The target was the plasmid stabilization system protein ParE from the Telluria group.

Target sequence: MRLLISRRAACDLDEIAGYIARHNLQRAASFVVELRQQCQALTRMPLAFRARSDVFPGLRICSYQRYLILYRAEGGAVHVLRIAHSARDLRALLQ

Starting nanobody, numbered sequentially along the chain: QVQLQESGGGLVQAGGSLRLSCAASGNTYIAIIMGWYRQAPGKEREFVAAITRGGETDYADSVKGRFTISRDNAKNTVYLQMNSLKPEDTAVYYCASYWLNYWGQGTQVTVSS

A model of the two together, with the target as the first chain:
Amino acid sequence: MRLLISRRAACDLDEIAGYIARHNLQRAASFVVELRQQCQALTRMPLAFRARSDVFPGLRICSYQRYLILYRAEGGAVHVLRIAHSARDLRALLQ
Amino acid sequence: QVQLQESGGGLVQAGGSLRLSCAASGNTYIAIIMGWYRQAPGKEREFVAAITRGGETDYADSVKGRFTISRDNAKNTVYLQMNSLKPEDTAVYYCASYWLNYWGQGTQVTVSS
């Protein structure tokens, strides 16, 4: 399957990287690599993670450390919709 | 396909300046964090500088105050302004994208005394 990062999720990545980089840019760099690896893994097992269709049709959620990768698998691709801290309100993120 | 294009290397006398460029092509998340590394003959590759898309920077101690990393987000291009160059700065300089976990082919910088 292909991996597609939405524009909104790309902005989320910029915000996360900047947040970490304010005190440890090298950790921000390694974390971005780790997140990329997690997103790539979704293309191999797209249905392995928790379904939350109650929040958004077809939504699935993969946890990585304190962050959630919000995605859908459709049309031969994994679509990453948002990447957000686990304390965030999922319904608010997807409006 | 190659997604990092380095340029700007060359020969310069000690005390001189050079500006290196690295253009990243593709999706914007490719250039979330970009950096420069260098490798002198017979030595291990070492970190020089890095910058986030938001402008946060980090530098190796050996280049602080002499080198400045910057970026033009509209062009997805990262620059390394190298001032007060020393013979010890002679190396192949590599551009890096941390999202791609990939290095460019490098550009040679030679500083003569």

All structures and binding effects here are computed predictions, not measurements, and may be mistaken.

## Step 1: Glu56Lys

Glu56Lys, in CDR2, was predicted to be harmful. The glutamate had rested against target Gly18 and Ala21, whereas the lysine variant could not be placed reliably. A positive charge may be unwelcome so near the target's Arg22.

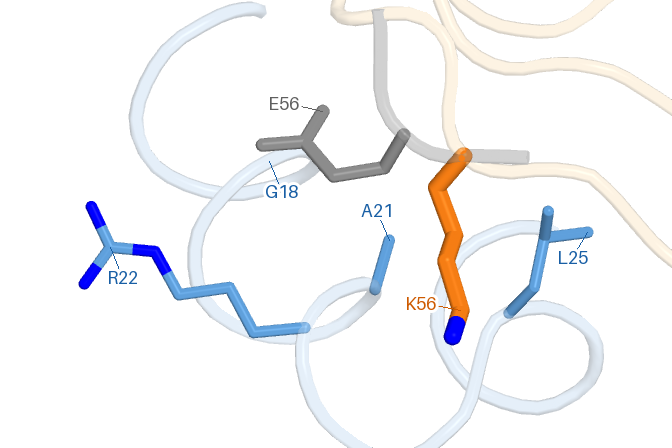
Glu56Lys near Gly18, Ala21, Arg22 and Leu25, with the old side chain gray, the new one orange and target residues blue. Each close-up shows one of several predicted models, with close polar atoms joined by dashes; some don't hold up in repeat predictions, and the text doesn't count them.

## Step 2: Thr28Met

The prediction for Thr28Met, in CDR1, was harmful. Threonine had only grazed target Ala10, and the longer methionine found no lasting partner. So small a change in contacts did not explain the cost.

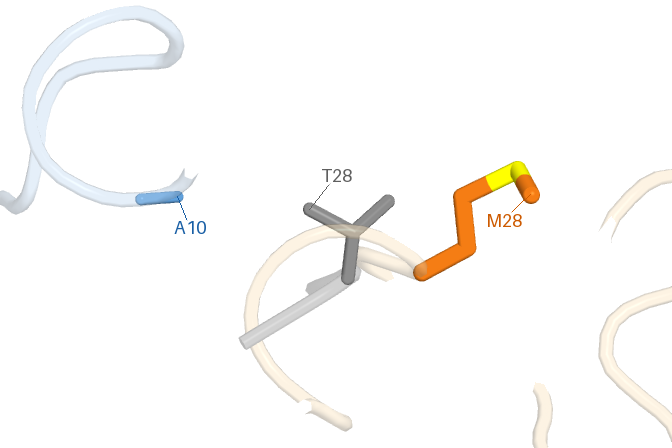
Thr28Met beside target Ala10.

## Step 3: Tyr29Pro + Ile32His

Tyr29Pro + Ile32His was predicted to be very harmful. These CDR1 residues had made nonpolar contacts, Tyr29 with target Ile5 and Ala10, and Ile32 with Leu13. No dependable binding mode remained. Proline restricts the backbone and histidine is more polar than isoleucine, so either could have been responsible.

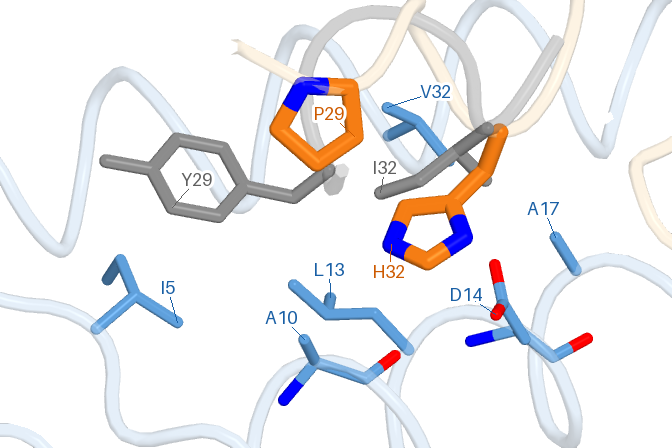
Tyr29Pro + Ile32His laid onto the earlier pose, with target Ile5, Ala10, Leu13, Asp14, Ala17 and Val32.

## Step 4: Trp99Phe

In CDR3, Trp99Phe came out as very harmful in the prediction. Tryptophan had lain against target Leu13, Val32 and Arg36, with a backbone hydrogen bond to Arg36. The variant's placement was uncertain, perhaps because the smaller ring gave too little support in this particular design.

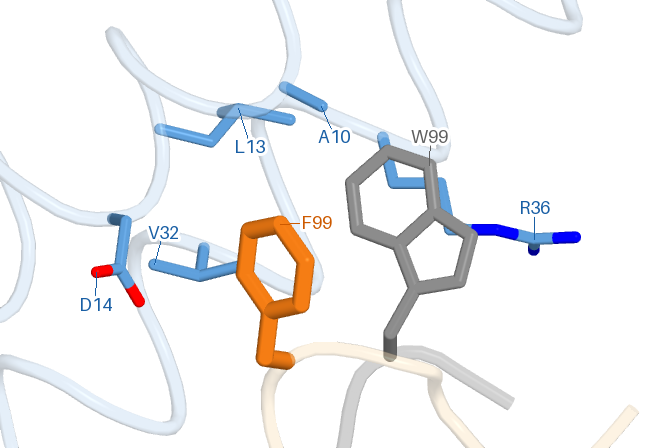
Trp99Phe among target Ala10, Leu13, Asp14, Val32 and Arg36.

## Step 5: Tyr29Gly

Tyr29Gly was predicted to be harmful. The ring had covered target Ile5 and Ala10, while glycine only brushed Ala10. Removing the side chain probably cost both nonpolar burial and loop rigidity.

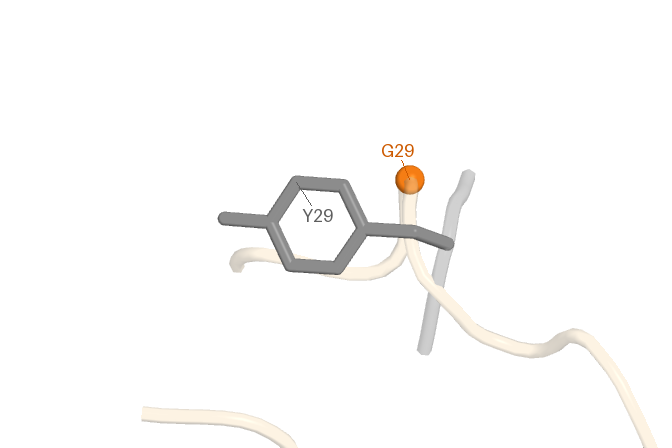
Tyr29Gly, with the old binder laid onto the new pose and no target residue close enough to draw.

## Step 6: Asp58Asn

A harmful effect was predicted for Asp58Asn, in CDR2. Aspartate had sat against target Leu25, and the similarly sized amide left the complex poorly defined. That contact offered no clear explanation.

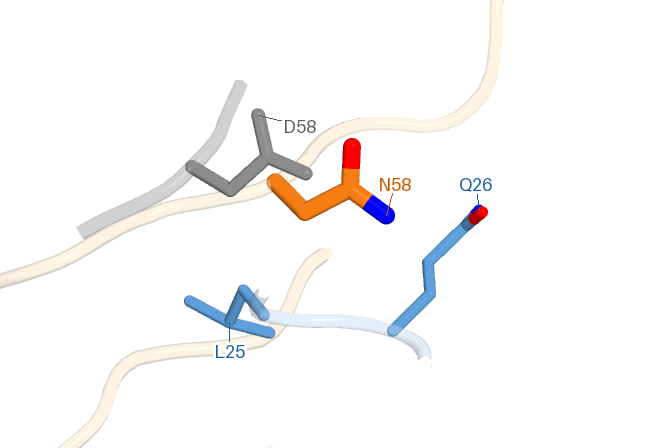
Asp58Asn near target Leu25 and Gln26.

## Step 7: Arg53Asn

Arg53Asn, also in CDR2, was predicted to be severely harmful. Arginine had leaned on target Asp14 and formed a salt bridge with it. Asparagine is short and neutral, and losing that charge pair probably explained why no convincing complex emerged.

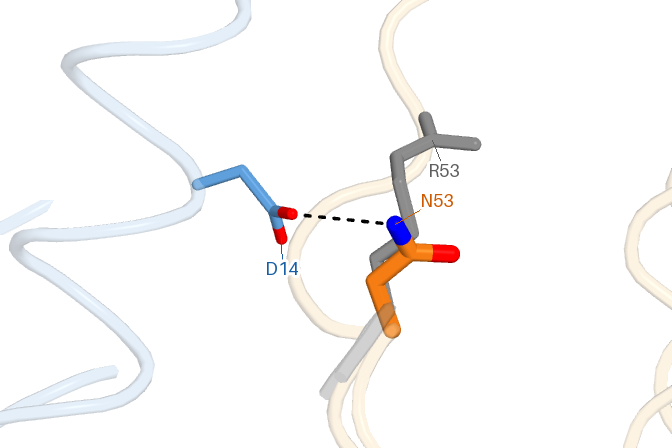
Arg53Asn opposite target Asp14.

## Step 8: Ile30Leu

The CDR1 mutation Ile30Leu was predicted to be helpful. Isoleucine had made no consistent target contact, but leucine reached Ile5 on the target's strand, and the binder's Trp99 gained contact with target Leu35. Branching farther from the backbone may have let the side chain fit this nonpolar surface. This variant became the working design.

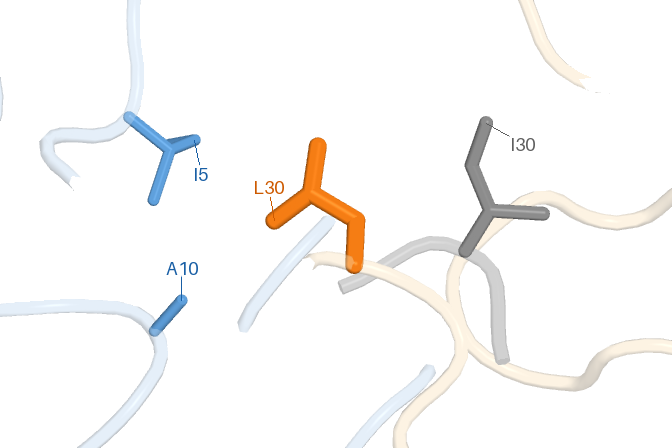
Ile30Leu beside target Ile5 and Ala10.

## Step 9: Tyr29Phe + Asp58Phe

Together, Tyr29Phe + Asp58Phe were predicted to be very harmful. In the working design, Tyr29 hydrogen-bonded to the backbone of target Ile5 and lay against Arg7 and Ala10. Asp58 touched target Leu25 and hydrogen-bonded to Gln26. Phenylalanine offers no hydrogen-bonding side chain, which may explain the unreliable complex, though the two effects could not be separated.

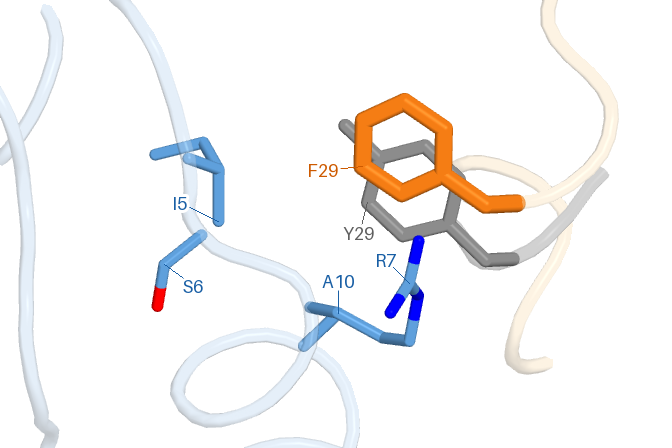
Tyr29Phe with target Ile5, Ser6, Arg7 and Ala10.

## Step 10: Ala31Leu

For Ala31Leu, in CDR1, the predicted effect was helpful. Neither residue kept contact with the target, so the contacts did not account for the gain, though an effect on loop shape was possible. Leu31 joined Leu30 in the working design.

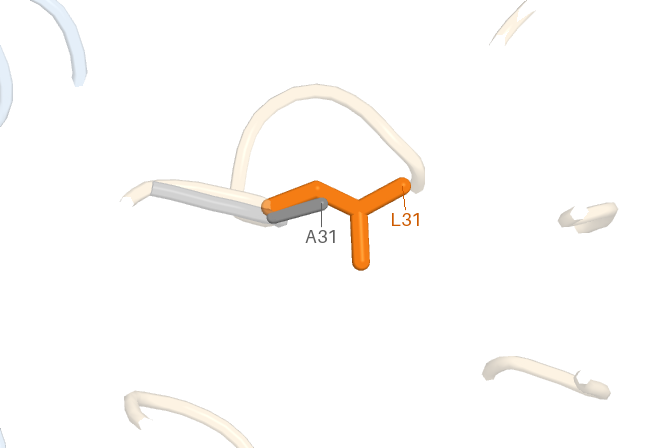
Ala31Leu, with no target residue close enough to draw.

## Step 11: Tyr98Gly

Tyr98Gly, in CDR3, was predicted to be strongly harmful. Tyrosine had rested on target Ala29, while glycine made only a glancing contact with Val33. The lost bulk and added flexibility may have unsettled the loop beside the binder's Trp99.

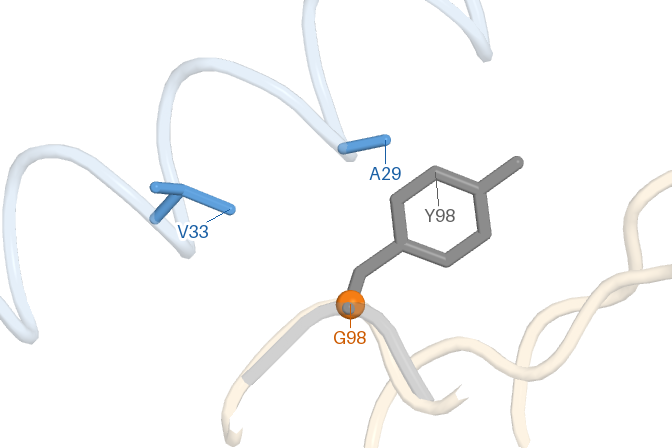
Tyr98Gly near target Ala29 and Val33.

## Step 12: Ile33Tyr

The prediction marked Ile33Tyr, in CDR1, as very harmful. Isoleucine had nestled against target Ala17, Ala28 and Ala29, all on helices. The tyrosine variant had no trustworthy placement, suggesting that a large ring did not fit this alanine-lined patch.

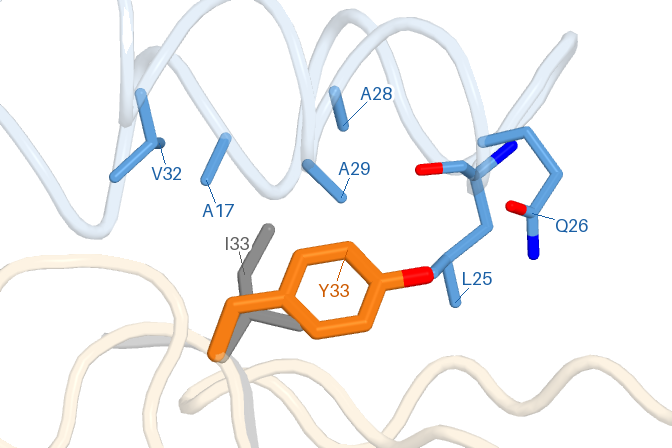
Ile33Tyr laid onto the earlier pose, with target Ala17, Leu25, Gln26, Ala28, Ala29 and Val32.

## Step 13: Glu56Gln

Glu56Gln was predicted to be harmless, with no clear gain. By now the glutamate formed a salt bridge with target Arg22 as well as touching Gly18 and Ala21. Glutamine lost Arg22 but kept the other contacts and hydrogen-bonded to the Gly18 backbone, perhaps an even trade. Negative charge thus seemed optional, although lysine had been costly. The working design kept Glu56.

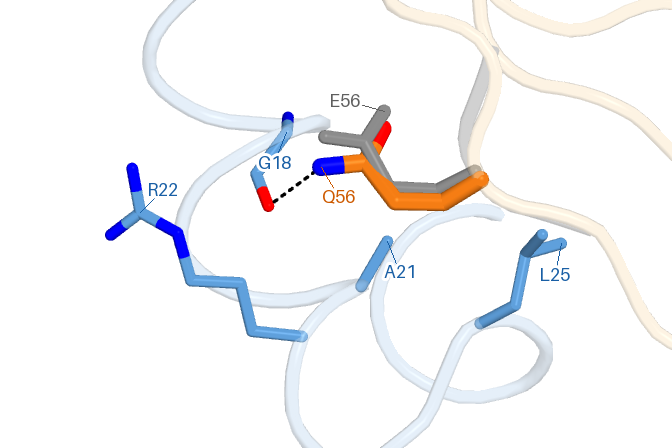
Glu56Gln near target Gly18, Ala21, Arg22 and Leu25.

## Step 14: Tyr98Leu + Trp99Phe

Tyr98Leu + Trp99Phe was predicted to be helpful. Leu98 only skimmed target Ala29 and Val33, where tyrosine had sat firmly on Ala29. Phe99 kept tryptophan's contacts with target Ile5, Leu13, Val32 and Arg36, including the backbone hydrogen bond, but lost Leu35. The binder's Ile32 also lost touch with target Asp14.

These contacts did not explain the gain. Trp99Phe alone had been very harmful in the starting design, so its effect apparently depended on Leu98, the intervening CDR1 mutations, or both. The pair was carried into the working design.

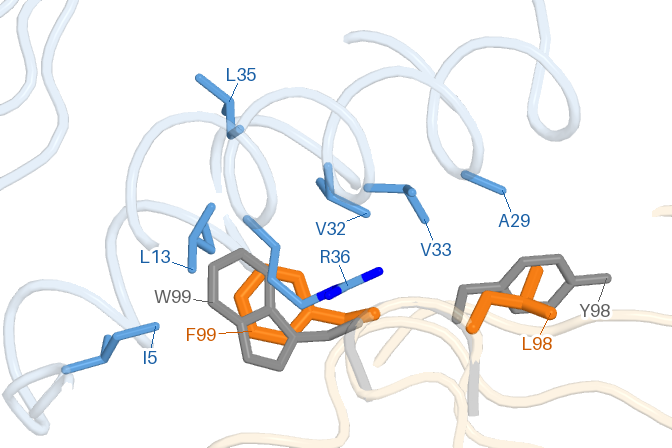
Tyr98Leu + Trp99Phe with target Ile5, Leu13, Ala29, Val32, Val33, Leu35 and Arg36.

## Step 15: Leu30Phe

A harmful result was predicted for Leu30Phe. The ring kept leucine's contact with target Ile5 and added Ala10, while the binder's Ile32 regained target Asp14. However, Tyr29 lost Ala10 and its hydrogen bond to the Ile5 backbone, and Phe99 lost Ile5. The larger residue seemed to gain contact at its neighbors' expense.

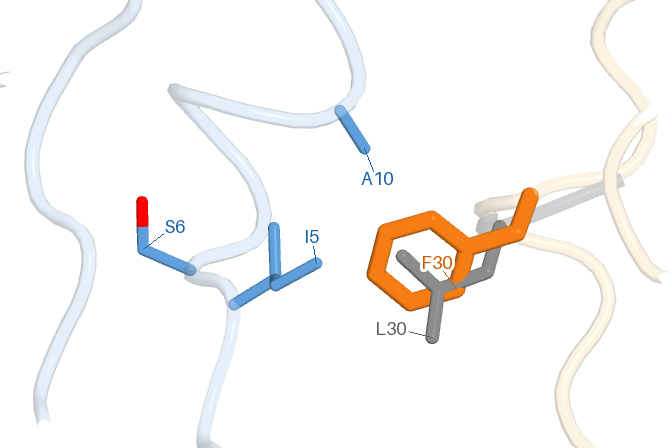
Leu30Phe beside target Ile5, Ser6 and Ala10.

## Step 16: Leu30Phe + Phe99Pro

Leu30Phe + Phe99Pro was predicted to be very harmful. Leu30 and Phe99 had both touched target Ile5, with Phe99 also spanning Leu13, Val32 and Arg36. No reliable arrangement survived. Since Leu30Phe alone had cost less, proline probably added damage by removing the aromatic ring and constraining the backbone that bonded to Arg36.

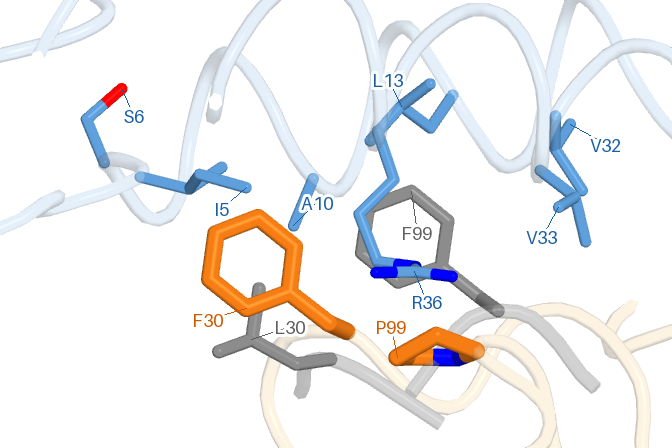
Leu30Phe + Phe99Pro laid onto the earlier pose, with target Ile5, Ser6, Ala10, Leu13, Val32, Val33 and Arg36.

## Step 17: Asp58Ser

The prediction for Asp58Ser was harmless, with essentially no change. Serine touched target Leu25 just as aspartate had. The charge therefore appeared dispensable in this design, leaving the earlier cost of asparagine unexplained. Asp58 stayed in the working design.

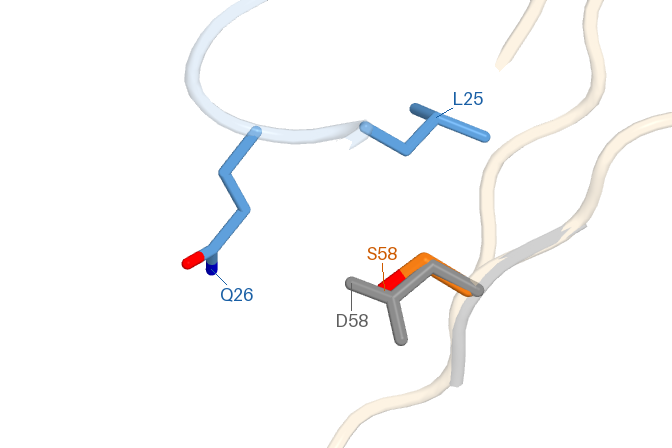
Asp58Ser near target Leu25 and Gln26.

## Step 18: Phe99Lys

Phe99Lys was predicted to be severely harmful. Phenylalanine had covered target Ile5, Leu13, Val32 and Arg36, and the lysine variant found no convincing fit. Placing a positive charge in a largely nonpolar site beside an arginine was the likely problem.

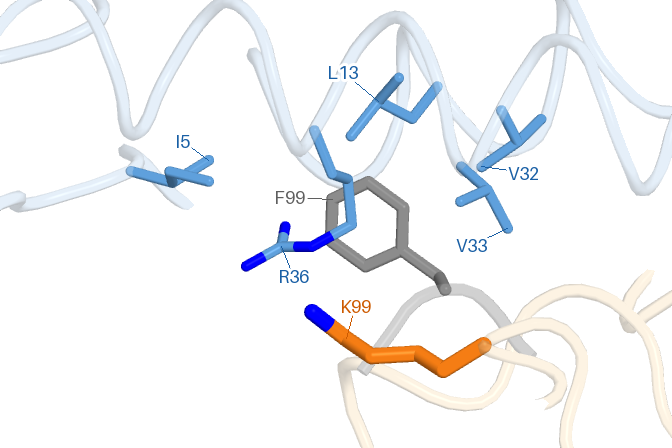
Phe99Lys among target Ile5, Leu13, Val32, Val33 and Arg36.

## Step 19: Ile33Leu

Ile33Leu proved very harmful in the prediction. Leucine kept target Ala29 but lost Ala17 and Ala28, and the binder's Ile32 picked up target Ala10 and Asp14 without making up the loss. Together with the tyrosine result, this suggested that the patch selected for isoleucine's shape as well as its nonpolar character.

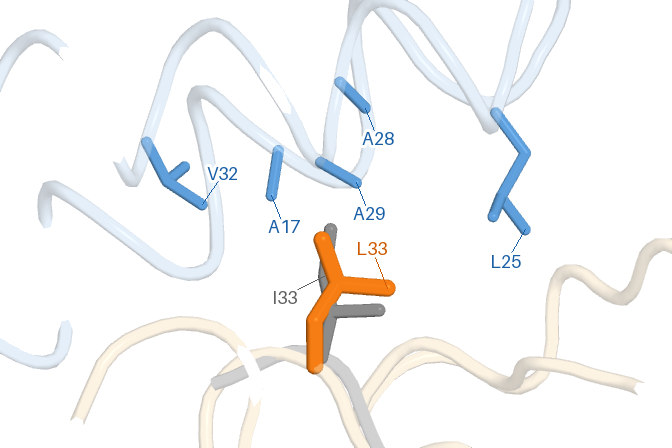
Ile33Leu with target Ala17, Leu25, Ala28, Ala29 and Val32.

## The final design

The best design carried Ile30Leu + Ala31Leu + Tyr98Leu + Trp99Phe. It was predicted to be a large improvement on the start, with a confidently modelled interface.

Final sequence: QVQLQESGGGLVQAGGSLRLSCAASGNTYLLIIMGWYRQAPGKEREFVAAITRGGETDYADSVKGRFTISRDNAKNTVYLQMNSLKPEDTAVYYCASLFLNYWGQGTQVTVSS

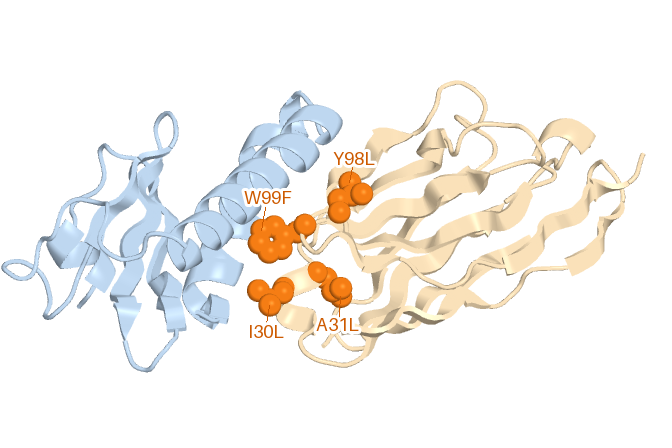
The final complex, with the target pale blue, the binder pale orange and side chains that differ from the start as orange spheres.

## What the predictions favored

The predictions favored closely fitted nonpolar side chains against the target's helices and strand. Binder Ile33 suited the patch of Ala17, Ala28 and Ala29, and Ile32 lay against target Leu13 and Val32. An aromatic residue at binder position 99 covered target Ile5, Leu13, Val32 and Arg36. Phenylalanine was favored there only in the design that also had leucines at 30, 31 and 98, and the contacts did not explain the roles of Leu31 and Leu98. At the target's strand, Leu30 touched Ile5 while leaving Tyr29 free to hydrogen-bond to its backbone.

In CDR2, the predictions favored Arg53 opposite target Asp14. Binder position 56 accepted glutamate or glutamine near target Gly18 and Arg22. Position 58 accepted aspartate or serine against target Leu25, which the binder's Thr52 also touched.

The binder changes to avoid, by these predictions, were lysine at 56 or 99, glycine at 29 or 98, asparagine at 53 or 58, methionine at 28, phenylalanine at 30, and leucine or tyrosine at 33. Proline at 29 or 99 was suspect, though it was tried only alongside other mutations.